Interviewer: A lysine on one of the target's helices draws hydrogen bonds from the backbone of an antibody loop. The target is a DUF1413 domain-containing protein from Eubacteriales, possibly just one domain of it, and the binder is an antibody Fv.

The target sequence is: MDLLSRAIGRLETLDSNTQFILEDLFTSKEWSNLQNLNQTYSLGRSFKKVVDLNVLSVEALPDNGGTQRYKKI

The starting design is: VH: QVQLVQSGAEVKKPGSSVKVSCKASGYTFSSSAISWVRQAPGQGLEWMGRILPVVDSTNYAQKFQGRVTITADKSTSTAYMELSSLRSEDTAVYYCARLDFDLGDGHVLDYWGQGTTVTVSS VL: QSVLTQPPSASGTPGQRVTISCSGSSSNIGSNGVNWYQQLPGTAPKLLIYDNNKRPRGVPDRFSGSKSGTSASLAISGLQSEDEADYYCAAYDSSSYTTVFGGGIKLTVL

Predicted complex (target, then binder):
Amino acid sequence: MDLLSRAIGRLETLDSNTQFILEDLFTSKEWSNLQNLNQTYSLGRSFKKVVDLNVLSVEALPDNGGTQRYKKI
Amino acid sequence: QVQLVQSGAEVKKPGSSVKVSCKASGYTFSSSAISWVRQAPGQGLEWMGRILPVVDSTNYAQKFQGRVTITADKSTSTAYMELSSLRSEDTAVYYCARLDFDLGDGHVLDYWGQGTTVTVSS
Amino acid sequence: QSVLTQPPSASGTPGQRVTISCSGSSSNIGSNGVNWYQQLPGTAPKLLIYDNNKRPRGVPDRFSGSKSGTSASLAISGLQSEDEADYYCAAYDSSSYTTVFGGGIKLTVL
Repeated sequence: MDLLSRAIGRLETLDSNTQFILEDLFTSKEWSNLQNLNQTYSLGRSFKKVVDLNVLSVEALPDNGGTQRYKKI
Repeated sequence: QVQLVQSGAEVKKPGSSVKVSCKASGYTFSSSAISWVRQAPGQGLEWMGRILPVVDSTNYAQKFQGRVTITADKSTSTAYMELSSLRSEDTAVYYCARLDFDLGDGHVLDYWGQGTTVTVSS
Repeated sequence: QSVLTQPPSASGTPGQRVTISCSGSSSNIGSNGVNWYQQLPGTAPKLLIYDNNKRPRGVPDRFSGSKSGTSASLAISGLQSEDEADYYCAAYDSSSYTTVFGGGIKLTVL
């Protein structure tokens, strides 16, 4: 299972109205590995594109200048 | 290398249905979307719909809502488009195309199948 | 009726520069990257330009794209006879969650 499919699958573990960032869908070890491989930025862009298709139960929250935040619906 | 191979040409009678397949290879099928686009003789490209296989979620153009069904079989990396209640104006070449989430910042149809000619005649 | 508007045809002579226009709205071209597809006669469309102005591998640098507001342009410099094709602009539409196309423009090389 690839990284994007894994992130999408992990959404099922979140309760409705939970706010999260992409990092929250991974363990600390998994996320550190993605950082070491320089894969977090490209995964973040891909995840956002899927959210923008309105095919997930996820809302992108307004930009606050930091990491993109989301809400499980 | 990414490849989309579609099923062969079909001749159909009005009122029947057609199901076109699109077998993907060379990439992770579940992490990209497949869109279906048709082109009537001498006409432009017309977007029909899209499936995202990882969540089995579809979106259809309003014109085709109720007549089109797009499905995917992740085990065979194959997408399908079924169009029902066929009429002569459905005569067209039907394309599948990959919506890749890694390429660029936009929503890009980067690889296209060879097309499937569907002819609807009595 | 296509959602994006393109003129139906254009022409040029070998070596000339031609510009192909595309017009949309705030929910598509205004908010999302514009892609261009080339369709040679009897073939499937091929990605020519993505994200307004980026060329995939294998596309010559005489093809260029730009976007301003809700309008986009494809320019072909050093026009060649093999550039005779139909050209489509496309973009994601954030209001309908669909991909929208222009009506296509037939480019003739005289």

How do they meet?

Designer: All structures and outcomes here are computed, and none comes from a binding measurement. H: and L: mark the heavy and light chains, target residues have no prefix, and numbering is sequential along each chain.

That lysine is K49, and the loop is CDR-H3. In that loop, H:F101 rests against L4, S46, K49, V50 and L53, while H:D105 forms a salt bridge with R45. CDR-H2 covers a largely nonpolar patch including I8, L53, V55 and L56. CDR-H1 reaches D2, and CDR-L3 meets D52, L53 and N54.

Interviewer: The first round combines V to I at position H:55, D to N at H:105, G to A at H:106 and Y to T at L:97. What happens?

Designer: Predicted binding is far weaker, so the starting design remains our baseline, the best so far. The original residues supply contact with L56, the R45 salt bridge, a backbone hydrogen bond to K49 and contact with N54, respectively. The variant cannot be placed reliably on the target, and no single change can be blamed.

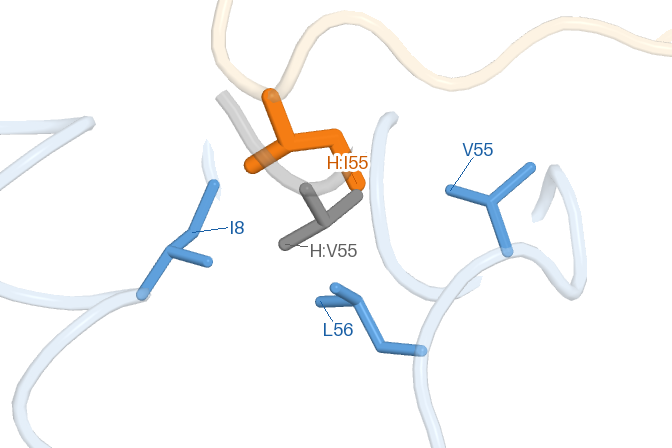
V to I at position H:55 near I8, V55 and L56, with the old side chain gray, the new one orange and target residues blue. In every panel, a dashed line is a polar contact in that particular model; some don't hold up in repeat predictions, and the text doesn't count them.

Interviewer: What about R to H at position H:50, in CDR-H2?

Designer: It is predicted to bind better and becomes the baseline. Arginine lies against L53; histidine keeps that contact and adds a hydrogen bond to the L53 backbone. H:H107 also gains a bond to the K49 backbone and contact with D52, though L:Y92 leaves L53. A compact, mostly neutral ring may suit this leucine better than a long cation.

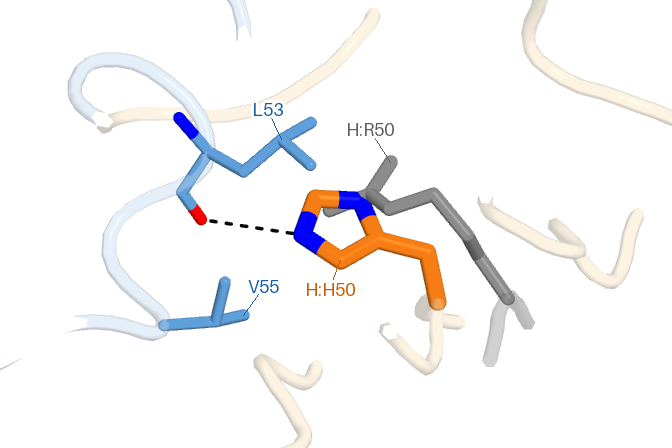
R to H at position H:50, with target L53 and V55.

Interviewer: And G to R at position H:104, in CDR-H3?

Designer: Computed binding goes down, so glycine stays. The backbone bond from this position to K49 survives, but H:H107 loses its own bond to that residue. Arginine may be unwelcome beside the positive charges of R45 and K49, or the loop may need glycine's flexibility.

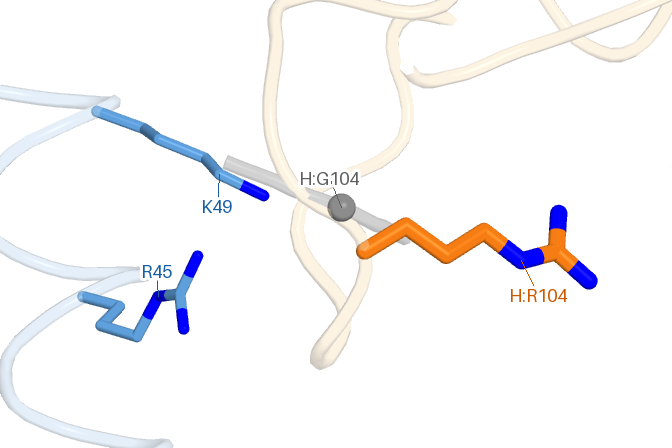
G to R at position H:104, with target R45 and K49.

Interviewer: How does S to A at position H:57 fare?

Designer: The design is more likely to bind, by the model, and alanine is carried forward. This CDR-H2 residue gives up a hydrogen bond to the V55 backbone but still touches V55. Around L53, H:A33 and H:L52 come into contact as H:L99 drops away. That repacking may outweigh the lost bond.

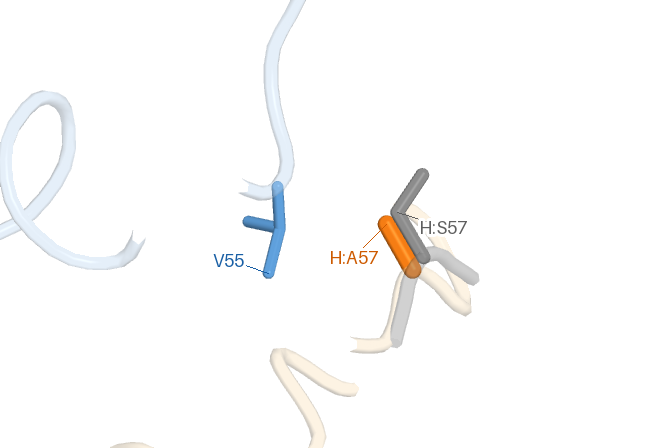
S to A at position H:57, beside target V55.

Interviewer: In CDR-H3, what does H to Y at position H:107 do?

Designer: Predicted binding is about level, and the baseline keeps histidine. Either ring bonds to the K49 backbone and lies against K49 and L53, though tyrosine loses D52. H:G106 gains a backbone bond to K49, and H:L99 and L:Y92 reach L53, while L53 loses H:A33, H:L52 and its hydrogen bond with H:H50. The gains and losses plausibly cancel.

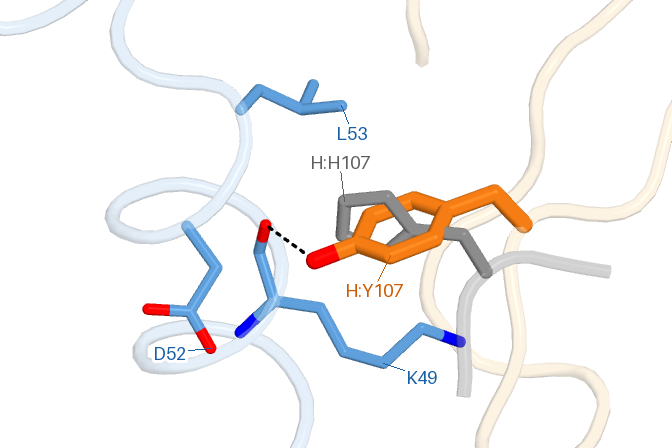
H to Y at position H:107, with target K49, D52 and L53.

Interviewer: The next round combines V to I at position H:54, A to S at H:57, D to T at H:102 and H to Y at H:107. What is the result?

Designer: Computed binding goes up, and all four changes enter the baseline. Isoleucine settles against S5 and I8, which the smaller valine only grazes. Serine restores the bond to the V55 backbone. Threonine loses aspartate's hydrogen bond to S46 and merely brushes that helix. Tyrosine again holds K49 and L53 without D52.

Elsewhere, H:V55 meets L56, H:G106 bonds to K49 and L:Y92 meets L53, while L53 again loses H:A33, H:L52 and the H:H50 bond. This round alone cannot divide the credit.

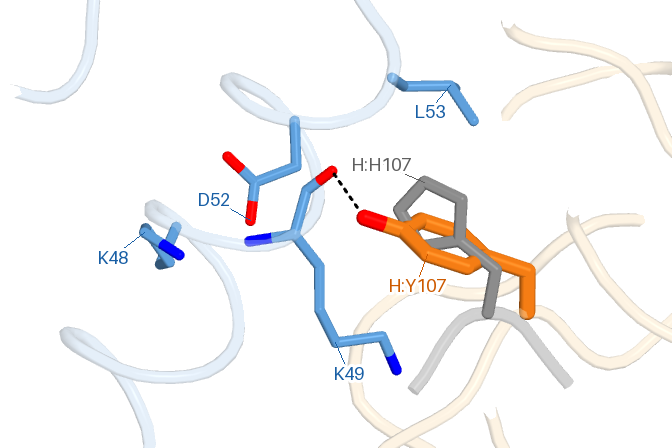
H to Y at position H:107, with target K48, K49, D52 and L53.

Interviewer: What about S to T at position H:31, in CDR-H1?

Designer: It is predicted to bind about as well, so serine stays. Both residues hydrogen-bond to D2. Threonine, with its extra methyl group, also touches S5, to no evident benefit.

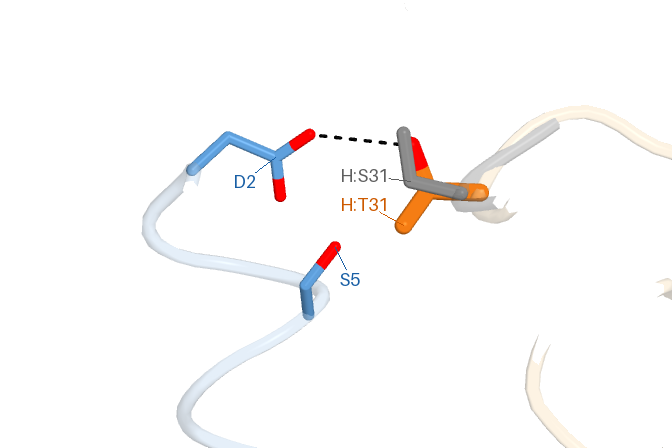
S to T at position H:31, with target D2 and S5.

Interviewer: Now take V to I at position H:55, G to S at H:104, G to A at H:106 and Y to F at L:97 together.

Designer: That set is inferior by the score and is dropped. Isoleucine still meets L56, phenylalanine still meets N54, and both glycine replacements keep their backbone bonds to K49. However, position H:104 loses its bond to R45, and H:L103 its bond to K49. H:D100 gains a backbone bond to K49, and L:Y92 leans on D52. Replacing the glycines may reshape the loop, but their effect is not isolated.

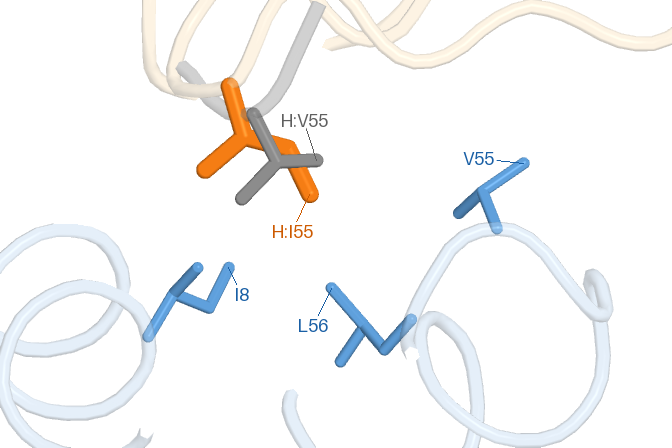
V to I at position H:55, with target I8, V55 and L56.

Interviewer: And Y to S at position H:107?

Designer: The design is far less likely to bind, by the model, and tyrosine stays. No dependable bound arrangement emerges, so there are no new contacts to compare. Serine is presumably too small to replace a ring lying across K49 and L53.

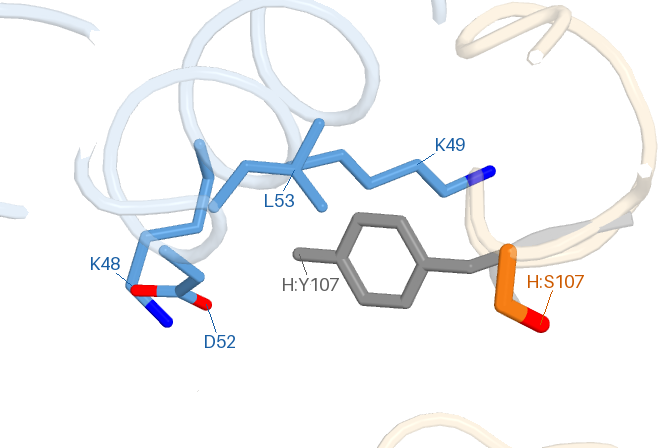
Y to S at position H:107, with target K48, K49, D52 and L53.

Interviewer: What follows from L to E at position H:52, in CDR-H2?

Designer: Computed binding goes down sharply, so leucine is retained. Glutamate still touches V55, but probably pays for putting a charge against a nonpolar patch. H:S31 loses its bond to D2, H:F101 its packing against K49, and H:L103 its backbone bond to K49. New hydrogen bonds between H:S30 and S5 do not compensate.

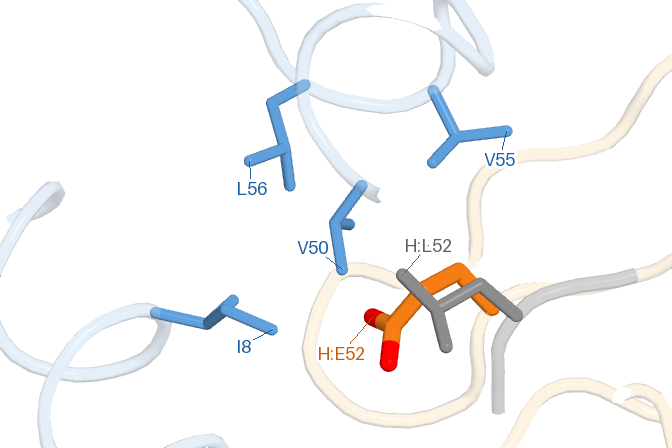
L to E at position H:52, with target I8, V50, V55 and L56.

Interviewer: How about D to P at position H:105, in CDR-H3?

Designer: Predicted binding is much weaker, and the baseline stands. The salt bridge to R45 disappears, proline only skims K49, and H:L103 loses its backbone bond to that lysine. Both the missing charge and proline's rigid backbone could contribute.

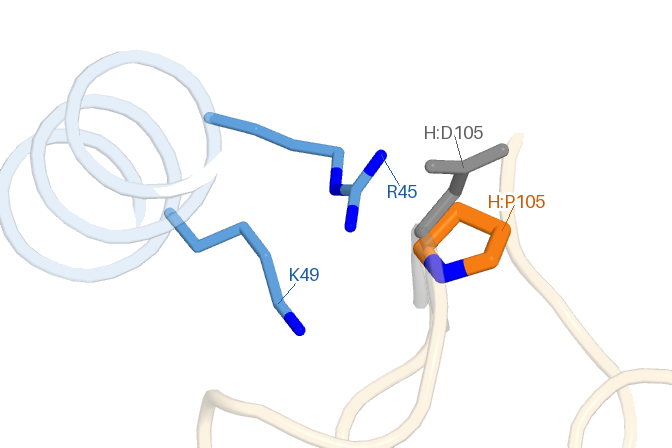
D to P at position H:105, with target R45 and K49.

Interviewer: And S to N at position H:30, in CDR-H1?

Designer: Computed binding hardly moves, and the change is not kept. Both side chains make only glancing contact with S5, which suggests a peripheral position.

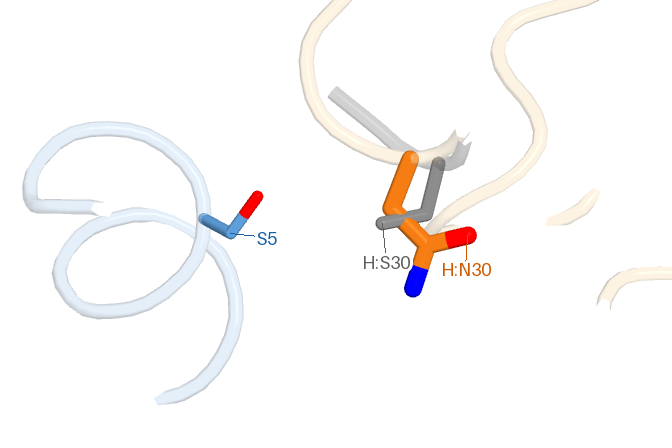
S to N at position H:30, near target S5.

Interviewer: What does Y to H at position H:107 do, restoring the starting residue?

Designer: It is predicted to bind far worse, so tyrosine remains. Histidine keeps the bond to the K49 backbone and the contacts with K49 and L53. H:N59 loses its bond to the L53 backbone and H:G106 its bond to K49, while H:H50 bonds to L53 and L:Y92 leans on D52.

Those shifts do not readily explain so large a drop. Since the two rings are about equal in an earlier baseline, tyrosine's value seems to depend on the changes that accompany it.

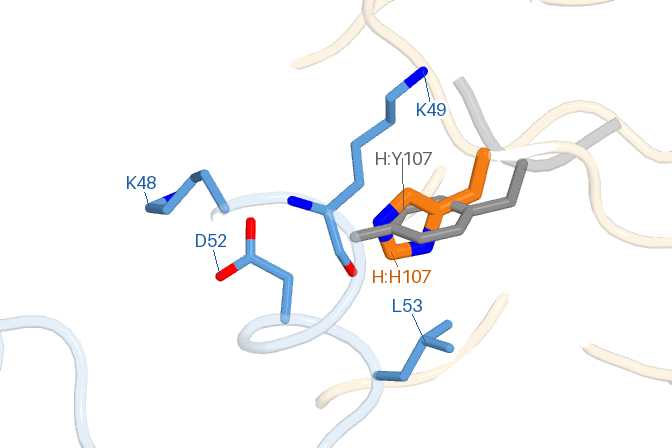
Y to H at position H:107, with target K48, K49, D52 and L53.

Interviewer: And Y to E at position H:107?

Designer: By the score it is far inferior, and it is discarded. Glutamate makes no lasting contact with the target, giving up tyrosine's hold on K49 and L53. H:F101 loses its backbone bond to K49 as H:D100 gains one. A negative charge near lysines apparently cannot stand in for the ring.

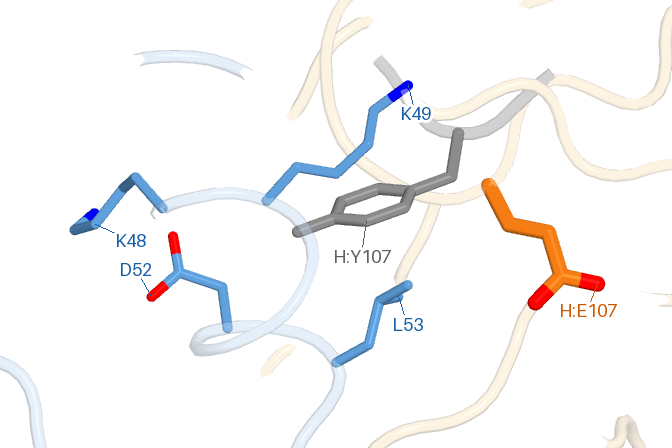
Y to E at position H:107, with target K48, K49, D52 and L53.

Interviewer: Back in CDR-H2, what about H to D at position H:50?

Designer: Predicted binding is far weaker, so histidine stays. Aspartate fails to maintain the contact with L53, and H:F101 no longer rests against K49. A short, charged side chain seems a poor partner for that leucine.

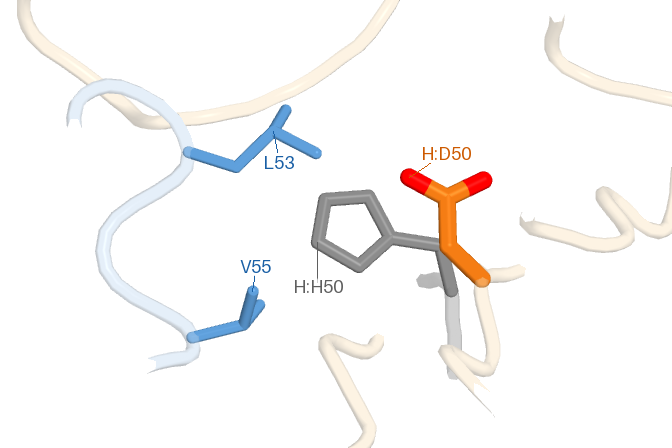
H to D at position H:50, with target L53 and V55.

Interviewer: And D to R at position H:100, in CDR-H3?

Designer: By the model, the design is much less likely to bind, and the baseline is unchanged. Aspartate only grazes K49, and arginine finds no stable partner on the target. Yet H:F101 loses its backbone bonds to S46 and K49, and H:N59 its bond to L53. New links from H:H50 to L53, H:T102 to K49 and L:Y97 to D52 do not make up for it. The effect may be indirect, through loop shape or charge repulsion.

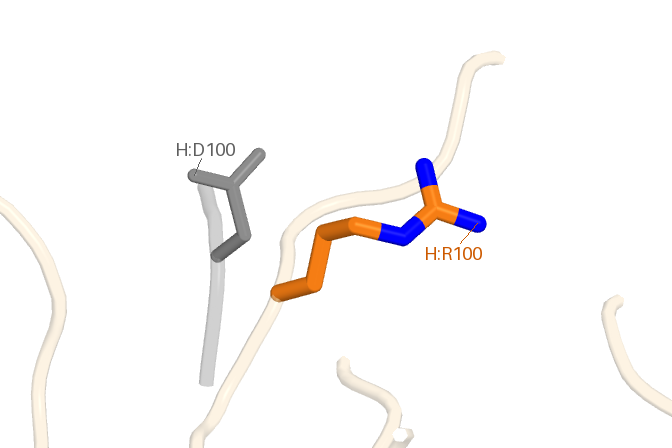
D to R at position H:100, with no target residue close enough to be drawn.

Interviewer: Which design is best overall?

Designer: The one from the sixth round, with a confidently modelled interface and far stronger predicted binding than the start. It carries R to H at position H:50, V to I at H:54, D to T at H:102 and H to Y at H:107, with H:57 back to serine.

Its sequence is: VH: QVQLVQSGAEVKKPGSSVKVSCKASGYTFSSSAISWVRQAPGQGLEWMGHILPIVDSTNYAQKFQGRVTITADKSTSTAYMELSSLRSEDTAVYYCARLDFTLGDGYVLDYWGQGTTVTVSS VL: QSVLTQPPSASGTPGQRVTISCSGSSSNIGSNGVNWYQQLPGTAPKLLIYDNNKRPRGVPDRFSGSKSGTSASLAISGLQSEDEADYYCAAYDSSSYTTVFGGGIKLTVL

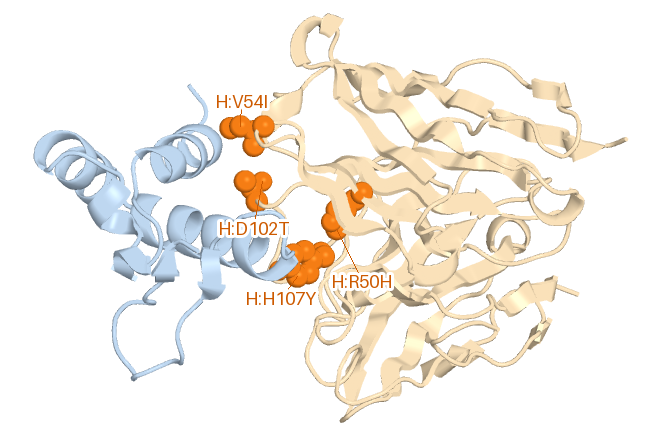
The whole final complex, with the target pale blue, the binder pale orange and side chains that differ from the start as orange spheres.

Interviewer: So what does this target want from a binder?

Designer: The predictions favor a CDR-H3 that offers backbone hydrogen bonds to K49, with glycines at H:104 and H:106 and aspartate at H:105 facing R45. Aromatic rings cover K49 and L53: H:F101, which is central but never varied, and tyrosine at H:107, preferred in the final setting.

In CDR-H2, they favor histidine at H:50 against L53 and nonpolar side chains at H:52, H:54 and H:55 over V55, I8 and L56, with a small residue at H:57. At the edges, serine or threonine at H:31 serves D2, while L:Y92 and L:Y97 cover D52 to N54.

They argue against acidic residues at H:50, H:52 or H:107, a small residue at H:107, arginine at H:100 or H:104, and proline at H:105. Overall, they favor keeping charge off the nonpolar patch and preserving the loop's backbone bonds around K49.